The target is a tetratricopeptide repeat protein from Paenibacillus.

Target sequence: MTQLERFLAQAYKSILNHDFEQAIQWFDRAIGANPLDADIHFRCSVTCARSGRMDKAVFHASEAVRLDSDTEEYKLQYERLQAREMRLSAVQLFGPGGTIETDNAILAVSLLEQSTAFDPLYGESFVWLASAYEALERYPDALAAVREALALQNDSISTTSLKKWEQRFISKINQSSL

Starting minibinder sequence: MKFFFKFFSFSFKRFFKRFLYRKYRKRLRKKLFKFLKKSKNIKDPDSKKFELMKVYFVLKQLDNL

Backbone model:
């Protein structure tokens, strides 16, 4: 095994033991030995994101893209991290019970539209987007968003609840056309 | 490219991105089977364990997609 392979083996061993901070230290050593290896940066980014080290996760994802702009997986990782940041920023605009003021709802829609464009596999983002659209009385958009959420399984809200949301938005659309 | 996505609806941008993720999932499944097949033929216990660790990480990547 090469020195690089030994460092990576130690990083993976640390991950198996759920010691993500130790795994990051081993990735730092691997990067020190091979600073221009895009794949090491990519693996480090994935591990940093799992540990909640978002600043390091974004930095190493951007380095992977810079060092190898042809590998689509590196771009997907970077955009997924950006989508997470946009989603978390939008969620903070909501108050207790999911209430949101009009100006904040406009901003939340902008953030969540971009977030779901970068990561359209994260169903919870569509739930927040539907809520933001509803607060703006944009019921056709809210309906489309809740249908996206229904097509994606997510842990934050039940399918039964999302179907109630769907029926509510359909009802609101029908009322406005009468 | 940022300018490219600016000119398309979010519905189309999501569709295109999902296509890229499906392609990535397909590549990960190919890697998974490759690593499993290779691990079966490795006799050295440490080398076999390292190859199986790669399988574990591909499985975790697939769980996130």
């Amino acid at each position: 095994m090469t020195q690089l392979e030994r460092f990576l083996a130690q990083a993976y061993k640390s991950i198996l033991n759920h010691d993500f901070e130790q795994a990051i230290q081993w990735f730092d050593r691997a990067i020190g030995a091979n600073p221009l290896d895009a794949d090491i940066h990519f693996r480090c980014s994935v591990t940093c994101a799992r540990s909640g080290r978002m600043d390091k996760a974004v930095f190493h994802a951007s380095e992977a893209v810079r060092l190898d702009s042809d590998t689509e997986e590196y771009k997907l990782q970077y955009e997924r991290l950006q989508a997470r940041e946009m989603r978390l920023s939008a969620v903070q605009l909501f108050g207790p019970g999911g209430t949101i003021e009009t100006d904040n709802a406009i901003l939340a829609v902008s953030l969540l539209e971009q977030s779901t464009a970068f990561d359209p596999l994260y169903g919870e983002s569509f739930v927040w987007l539907a809520s933001a659209y509803e607060a703006l009385e944009r019921y056709p958009d809210a309906l489309a968003a809740v249908r996206e959420a229904l097509a994606l399984q997510n842990d934050s809200i039940s399918t039964t609840s999302l179907k109630k949301w769907e029926q509510r938005f359909i009802s609101k659309i029908n009322q406005s056309s009468l | 490219m940022k300018f490219f996505f600016k000119f398309f609806s979010f519905s189309f941008k999501r569709f295109f991105k999902r296509f890229l993720y499906r392609k990535y999932r397909k590549r990960l499944r190919k890697k998974l089977f490759k690593f499993l097949k290779k691990s079966k033929n490795i006799k050295d216990p440490d080398s076999k364990k390292f190859e199986l660790m790669k399988v574990y990480f591909v499985l975790k990547q697939l769980d996130n997609l």

Every structure and outcome here is a model's prediction, and none has been checked by experiment.

## Arg18 and Phe50

What happens with serine in place of the binder's Arg18 and tyrosine in place of its Phe50? Arg18 hydrogen-bonds to the backbone of target Pro120 and forms a salt bridge with Glu148, while Phe50 rests on target Ala9 and Tyr12.

The variant ranks far lower than the starting design and has no reliable modelled pose. Serine is probably too short for arginine's links, but the added hydroxyl at position 50 may also contribute.

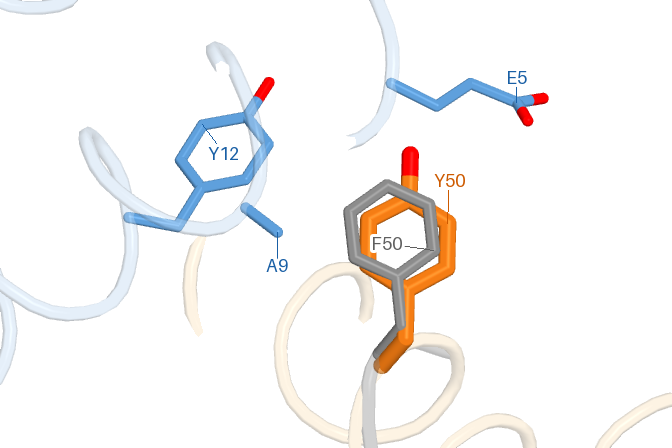
Tyrosine in place of Phe50, overlaid on the earlier pose near target Glu5, Ala9 and Tyr12, with the old side chain gray, the new one orange and target residues blue. Dashes in these pictures mark polar contacts in a single prediction; a bond that most other predictions lack is treated as absent in the text.

## Arg27

How does the binder fare with glutamate in place of Arg27, which forms a salt bridge with target Glu73?

Predicted affinity falls, and the binder's position becomes uncertain. The likely cause is that an attractive pair of charges becomes a repulsive one.

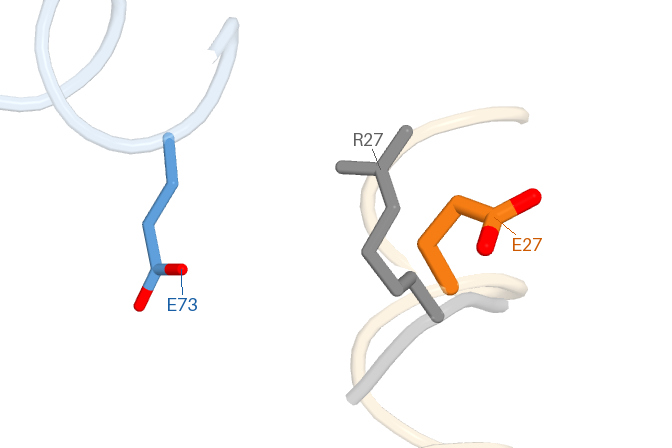
Glutamate in place of Arg27, beside target Glu73.

## Lys13 and Tyr56

What about histidine in place of the binder's Lys13 and arginine in place of its Tyr56? The original residues touch target Ala117 and Leu16, respectively.

This pair underperforms badly in silico, with no trustworthy pose. Arginine may be a poor neighbor for nonpolar Leu16, though the two swaps cannot be judged separately.

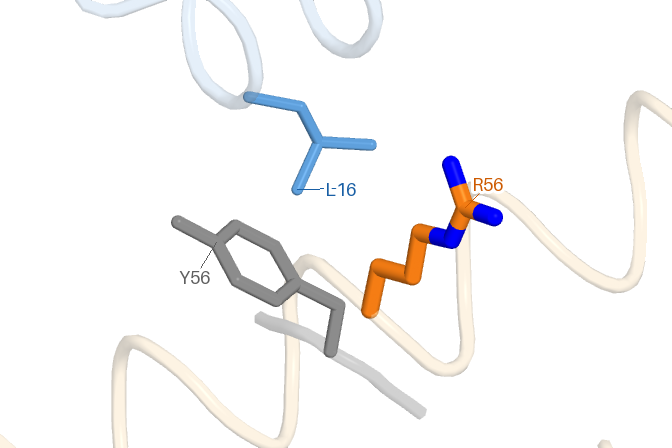
Arginine in place of Tyr56, beside target Leu16.

## Phe57 and Gln61

What comes of methionine in place of the binder's Phe57 and tyrosine in place of its Gln61? Phe57 lies against target Tyr12 and Ile15, whereas Gln61 only grazes target Phe42.

The swaps are predicted to diminish binding sharply, and the model cannot place the binder with confidence. Methionine may fill the nonpolar patch less well than a flat ring, or the bulky tyrosine may crowd its neighbors.

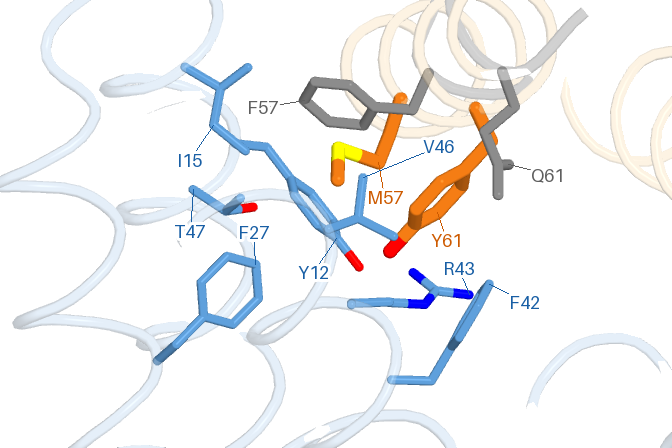
Methionine in place of Phe57 and tyrosine in place of Gln61, near target Tyr12, Ile15, Phe42 and Arg43.

## Leu20 and Tyr21

What follows from aspartate in place of the binder's Leu20 and phenylalanine in place of its Tyr21? Both original residues contact target Leu76. Leu20 also meets Glu72, and Tyr21 meets Pro120 and Leu121.

The variant ranks much lower and yields no dependable pose. Aspartate would put a negative charge beside Glu72 and strip nonpolar cover from Leu76, although losing the tyrosine hydroxyl could matter too.

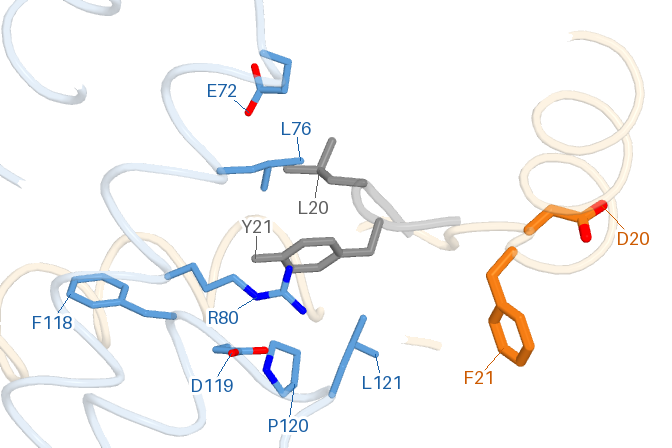
Aspartate in place of Leu20 and phenylalanine in place of Tyr21, overlaid on the earlier pose near target Glu72, Leu76, Pro120 and Leu121.

## Arg14 and Phe57

What if serine in place of the binder's Arg14 accompanies methionine in place of its Phe57? Arg14 hydrogen-bonds to target Thr116 and lies along Pro120 and Phe126, while Phe57 covers target Tyr12 and Ile15.

Predicted affinity falls steeply, and the pose is unresolved. Methionine at 57 has now appeared in two poor variants, which casts suspicion on it, but serine may also lack the reach needed at 14.

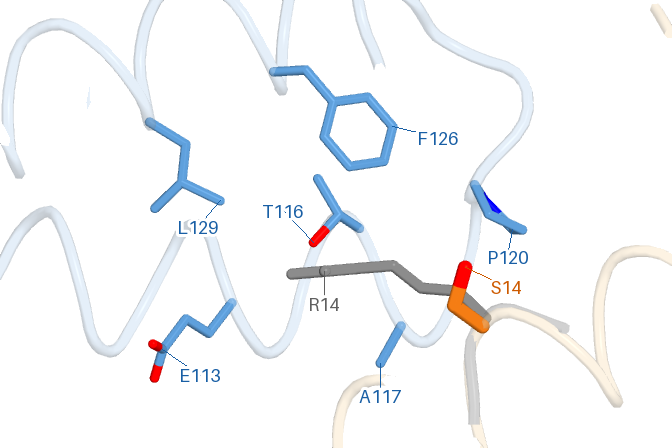
Serine in place of Arg14, overlaid on the earlier pose near target Thr116, Pro120 and Phe126.

## Tyr24

What is the effect of tryptophan in place of the binder's Tyr24, which leans on target Glu73 and Leu76?

It underperforms the starting design in silico, without a convincing pose. Tyrosine's size or hydroxyl may suit this partly polar spot better than the larger double ring does.

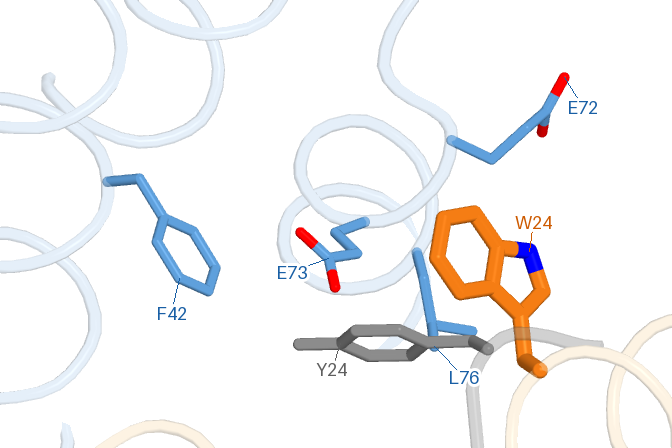
Tryptophan in place of Tyr24, near target Phe42, Glu72, Glu73 and Leu76.

## Met53

What does leucine in place of the binder's Met53 do? The methionine sits against target Tyr12 and Lys13.

The variant ranks higher and becomes the best design so far. Leu53 keeps the contact with Tyr12, and the binder's Lys54 now reaches that ring too. Leucine favors helices and is less flexible than methionine, so it may offer a steadier nonpolar surface.

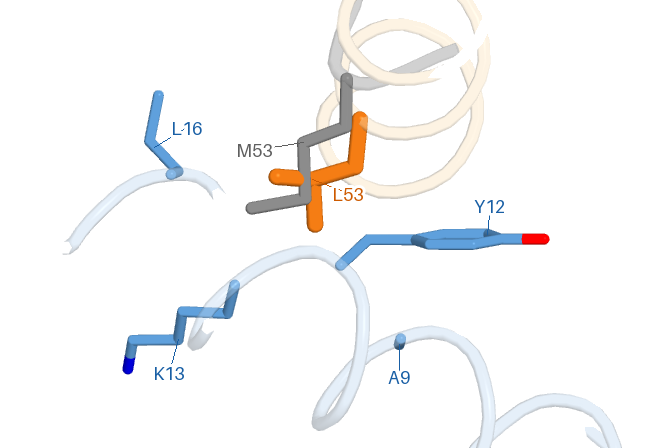
Leucine in place of Met53, near target Ala9, Tyr12, Lys13 and Leu16.

## Ser11 and Lys49

With Leu53 kept, what happens with lysine in place of the binder's Ser11 and glutamate in place of its Lys49? Ser11 makes no lasting target contact, and Lys49 sits close to the target's like-charged Lys13.

Together they are predicted to boost binding, and both join the best design so far. Glu49 forms a salt bridge with target Lys13, while Lys11 makes no lasting contact either. Turning repulsion into attraction is the likeliest explanation, though neither swap is tried alone.

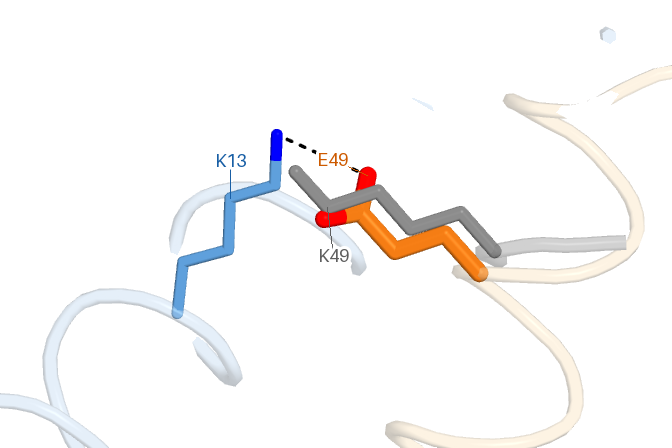
Glutamate in place of Lys49, beside target Lys13.

## Arg14

How does glutamine in place of the binder's Arg14 compare? The arginine hydrogen-bonds to target Thr116 and touches Pro120 and Phe126.

Predicted affinity is essentially unchanged, so Arg14 stays. Glutamine preserves all those contacts, although the binder's Phe10 slips off target Ala117. Reach and hydrogen bonding appear to matter more here than positive charge.

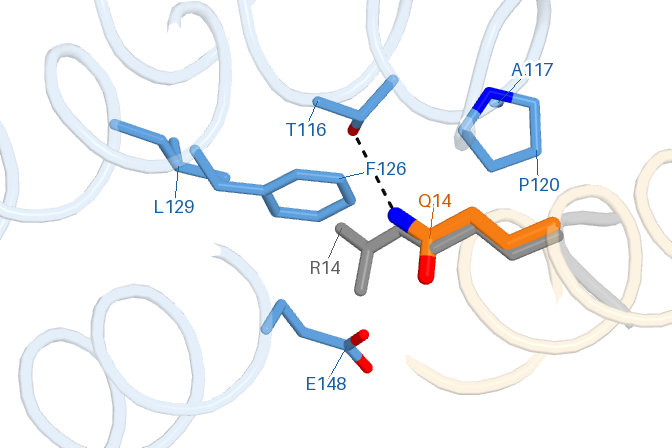
Glutamine in place of Arg14, near target Thr116, Pro120 and Phe126.

## Arg18 and Leu65

What results from glutamine in place of the binder's Arg18 and histidine in place of its Leu65? Arg18 links to the backbone of target Pro120 and to Glu148. Leu65, at the binder's tip, brushes target Arg80 and Leu121.

The variant ranks far below the best design so far. His65 gains a hydrogen bond to Arg80, but Gln18 loses both of arginine's links and touches only Leu121. The binder's first helix also rearranges its contacts, with Phe10 and Lys13 leaving target Ala117. Arg18 may anchor this helix, which would fit the poor result with serine, though both variants carry a second swap.

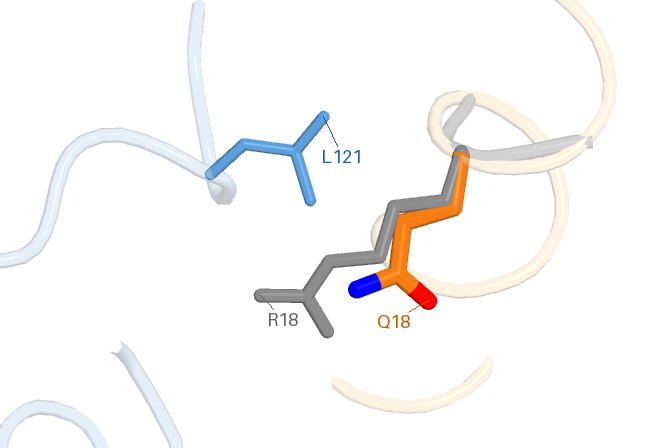
Glutamine in place of Arg18, beside target Leu121, with the old binder overlaid on the new pose.

## Tyr56 and Leu65

What about glutamate in place of the binder's Tyr56 and proline in place of its Leu65? Tyr56 covers target Ile15 and Leu16 at this stage, and Leu65 skims target Arg80 and Leu121.

Predicted affinity falls a long way. Glu56 keeps only Leu16, and Pro65 makes a backbone hydrogen bond to Arg80. The binder's Arg14 gains a salt bridge with target Glu148, but its Phe10 and Lys13 again leave Ala117. Like arginine earlier, glutamate may be too polar for the patch facing position 56, though proline could share the blame.

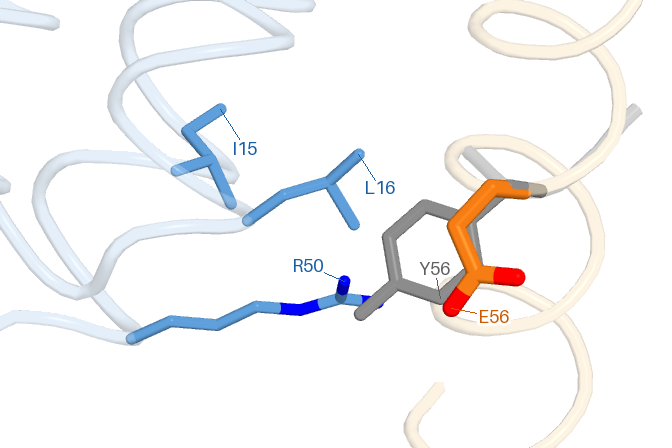
Glutamate in place of Tyr56, near target Ile15, Leu16 and Arg50.

## Asp46 and Lys60

How does the binder respond to glutamate in place of Asp46 and phenylalanine in place of Lys60? Asp46 hardly reaches target Met1, and Lys60 lies against the like-charged target Arg50.

This variant outperforms the best design so far in silico and takes its place. Glu46 contacts Met1, and Phe60 nestles among target Ile15, Phe20, Thr47 and Arg50. Arg50 also gains a salt bridge with the binder's Asp63 and a hydrogen bond with its Asn64, while binder Tyr21 hydrogen-bonds to the backbone of target Leu76. Binder Lys54 leaves target Tyr12. Filling a largely nonpolar pocket while removing a repulsive charge probably helps, but the two swaps are not tested apart.

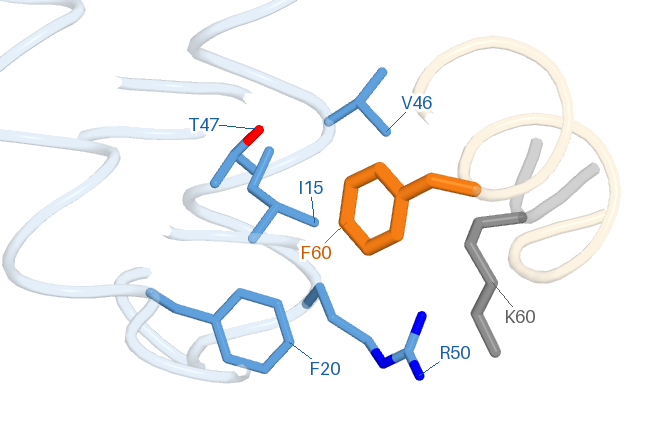
Phenylalanine in place of Lys60, among target Ile15, Phe20, Thr47 and Arg50.

## Phe10

With Glu46 and Phe60 carried forward, what does isoleucine in place of the binder's Phe10 do? The ring touches target Glu113 and Ala117.

The variant ranks about level and is not adopted. Ile10 retains only the Glu113 contact, suggesting that an aromatic ring is not essential here.

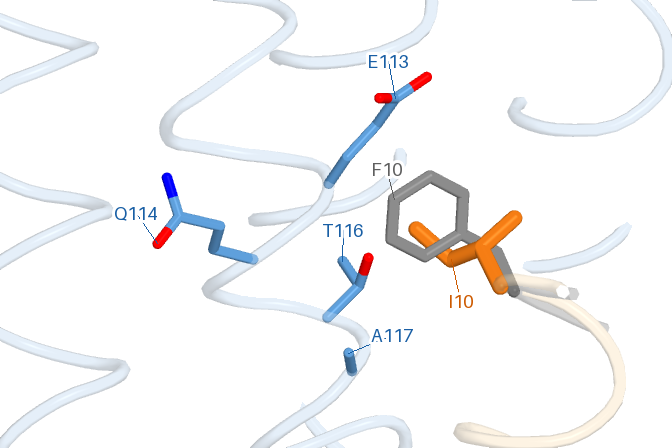
Isoleucine in place of Phe10, near target Glu113 and Ala117.

## Tyr21 and Tyr24

What happens with aspartate in place of the binder's Tyr21 and tryptophan in place of its Tyr24? Tyr21 hydrogen-bonds to the backbone of target Leu76 and contacts Leu76 and Leu121. Tyr24 rests on target Glu73 and Leu76.

The pair is predicted to diminish binding greatly. Trp24 adds a contact with target Phe42, but Asp21 makes only glancing contact with Leu76 and Arg80, and binder Arg14 loses its hydrogen bond to target Thr116. A small charged residue probably cannot replace the ring at 21, and tryptophan at 24 has already ranked lower on its own.

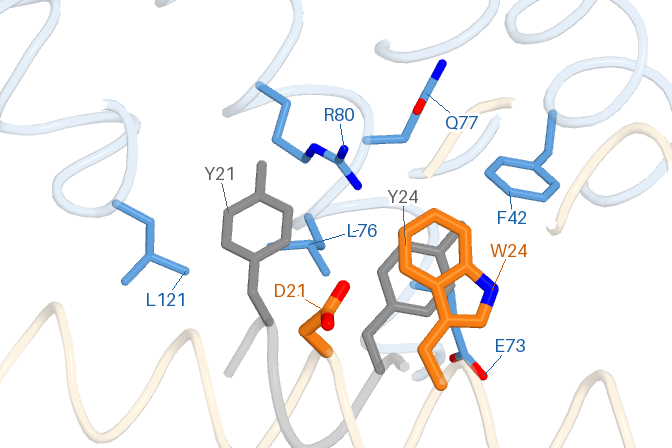
Aspartate in place of Tyr21 and tryptophan in place of Tyr24, near target Phe42, Glu73, Leu76, Arg80 and Leu121.

## Asn64

What changes with glutamine in place of the binder's Asn64? Asparagine hydrogen-bonds to target Arg50 and, through its backbone, to Arg80.

Predicted affinity holds steady, and Asn64 remains. Gln64 keeps the backbone bond but loses the one to Arg50, while binder Tyr21 picks up a contact with Arg80. The lost bond seems either minor or offset.

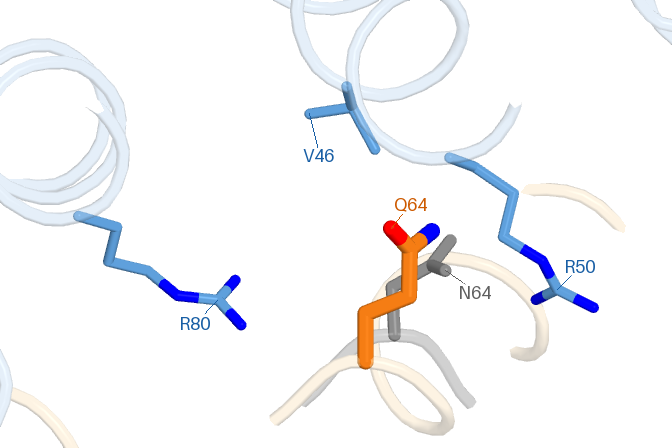
Glutamine in place of Asn64, near target Val46, Arg50 and Arg80.

## Arg14 and Asn64

What does glutamine in place of both Arg14 and Asn64 do to the binder? Arg14 engages target Thr116, Pro120 and Phe126, and Asn64 bonds to target Arg50 and Arg80.

The variant ranks about the same, and neither swap is kept. Gln14 preserves arginine's contacts, and Gln64 retains the Arg80 bond while merely touching Arg50. Binder Phe10 loses target Ala117. Both positions appear to tolerate glutamine without profiting from it.

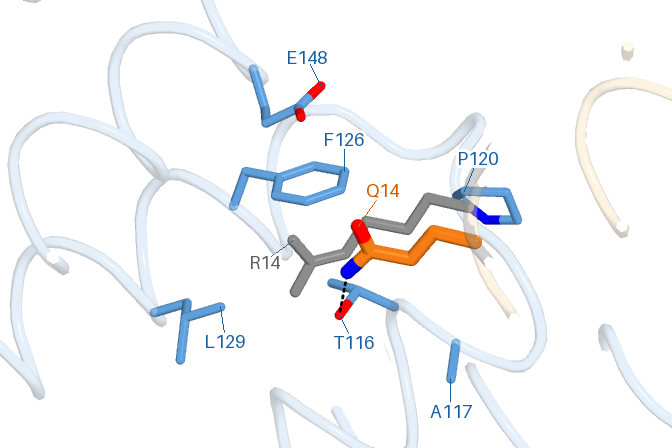
Glutamine in place of Arg14, near target Thr116, Pro120 and Phe126.

## What this target wants

The best design overall carries Lys11, Glu46, Glu49, Leu53 and Phe60. It ranks far higher than the starting design, and its interface is predicted with confidence.

Final sequence: MKFFFKFFSFKFKRFFKRFLYRKYRKRLRKKLFKFLKKSKNIKDPESKEFELLKVYFVLFQLDNL

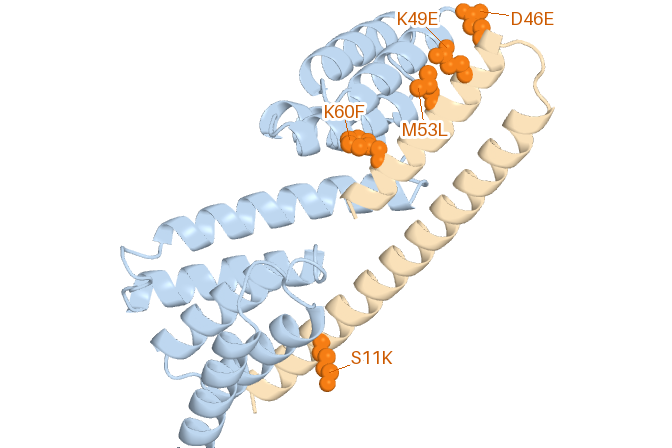
The final complex, with the target pale blue, the binder pale orange and side chains that differ from the start as orange spheres.

On the binder's first helix, the predictions favor a long hydrogen-bonding residue at 14, either arginine or glutamine, and arginine at 18 to reach target Pro120 and Glu148. Leu20, Tyr21 and Tyr24 cover target Leu76. Lys17 and Arg27 supply positive partners for target Glu79 and Glu73, although Lys17 is never varied.

On the second helix, they favor nonpolar and aromatic side chains. Binder Phe50, Leu53, Tyr56 and Phe57 cover the patch around target Tyr12, Ile15 and Leu16, and Phe60 fills the pocket beside target Phe20. Acidic residues at binder positions 49 and 63 pair with target Lys13 and Arg50.

The predictions argue against like charges facing each other and against tryptophan at binder position 24. With less certainty, because these swaps come in pairs, they also discourage shorter side chains at 18, charged ones at 20, 21 or 56, and methionine at 57.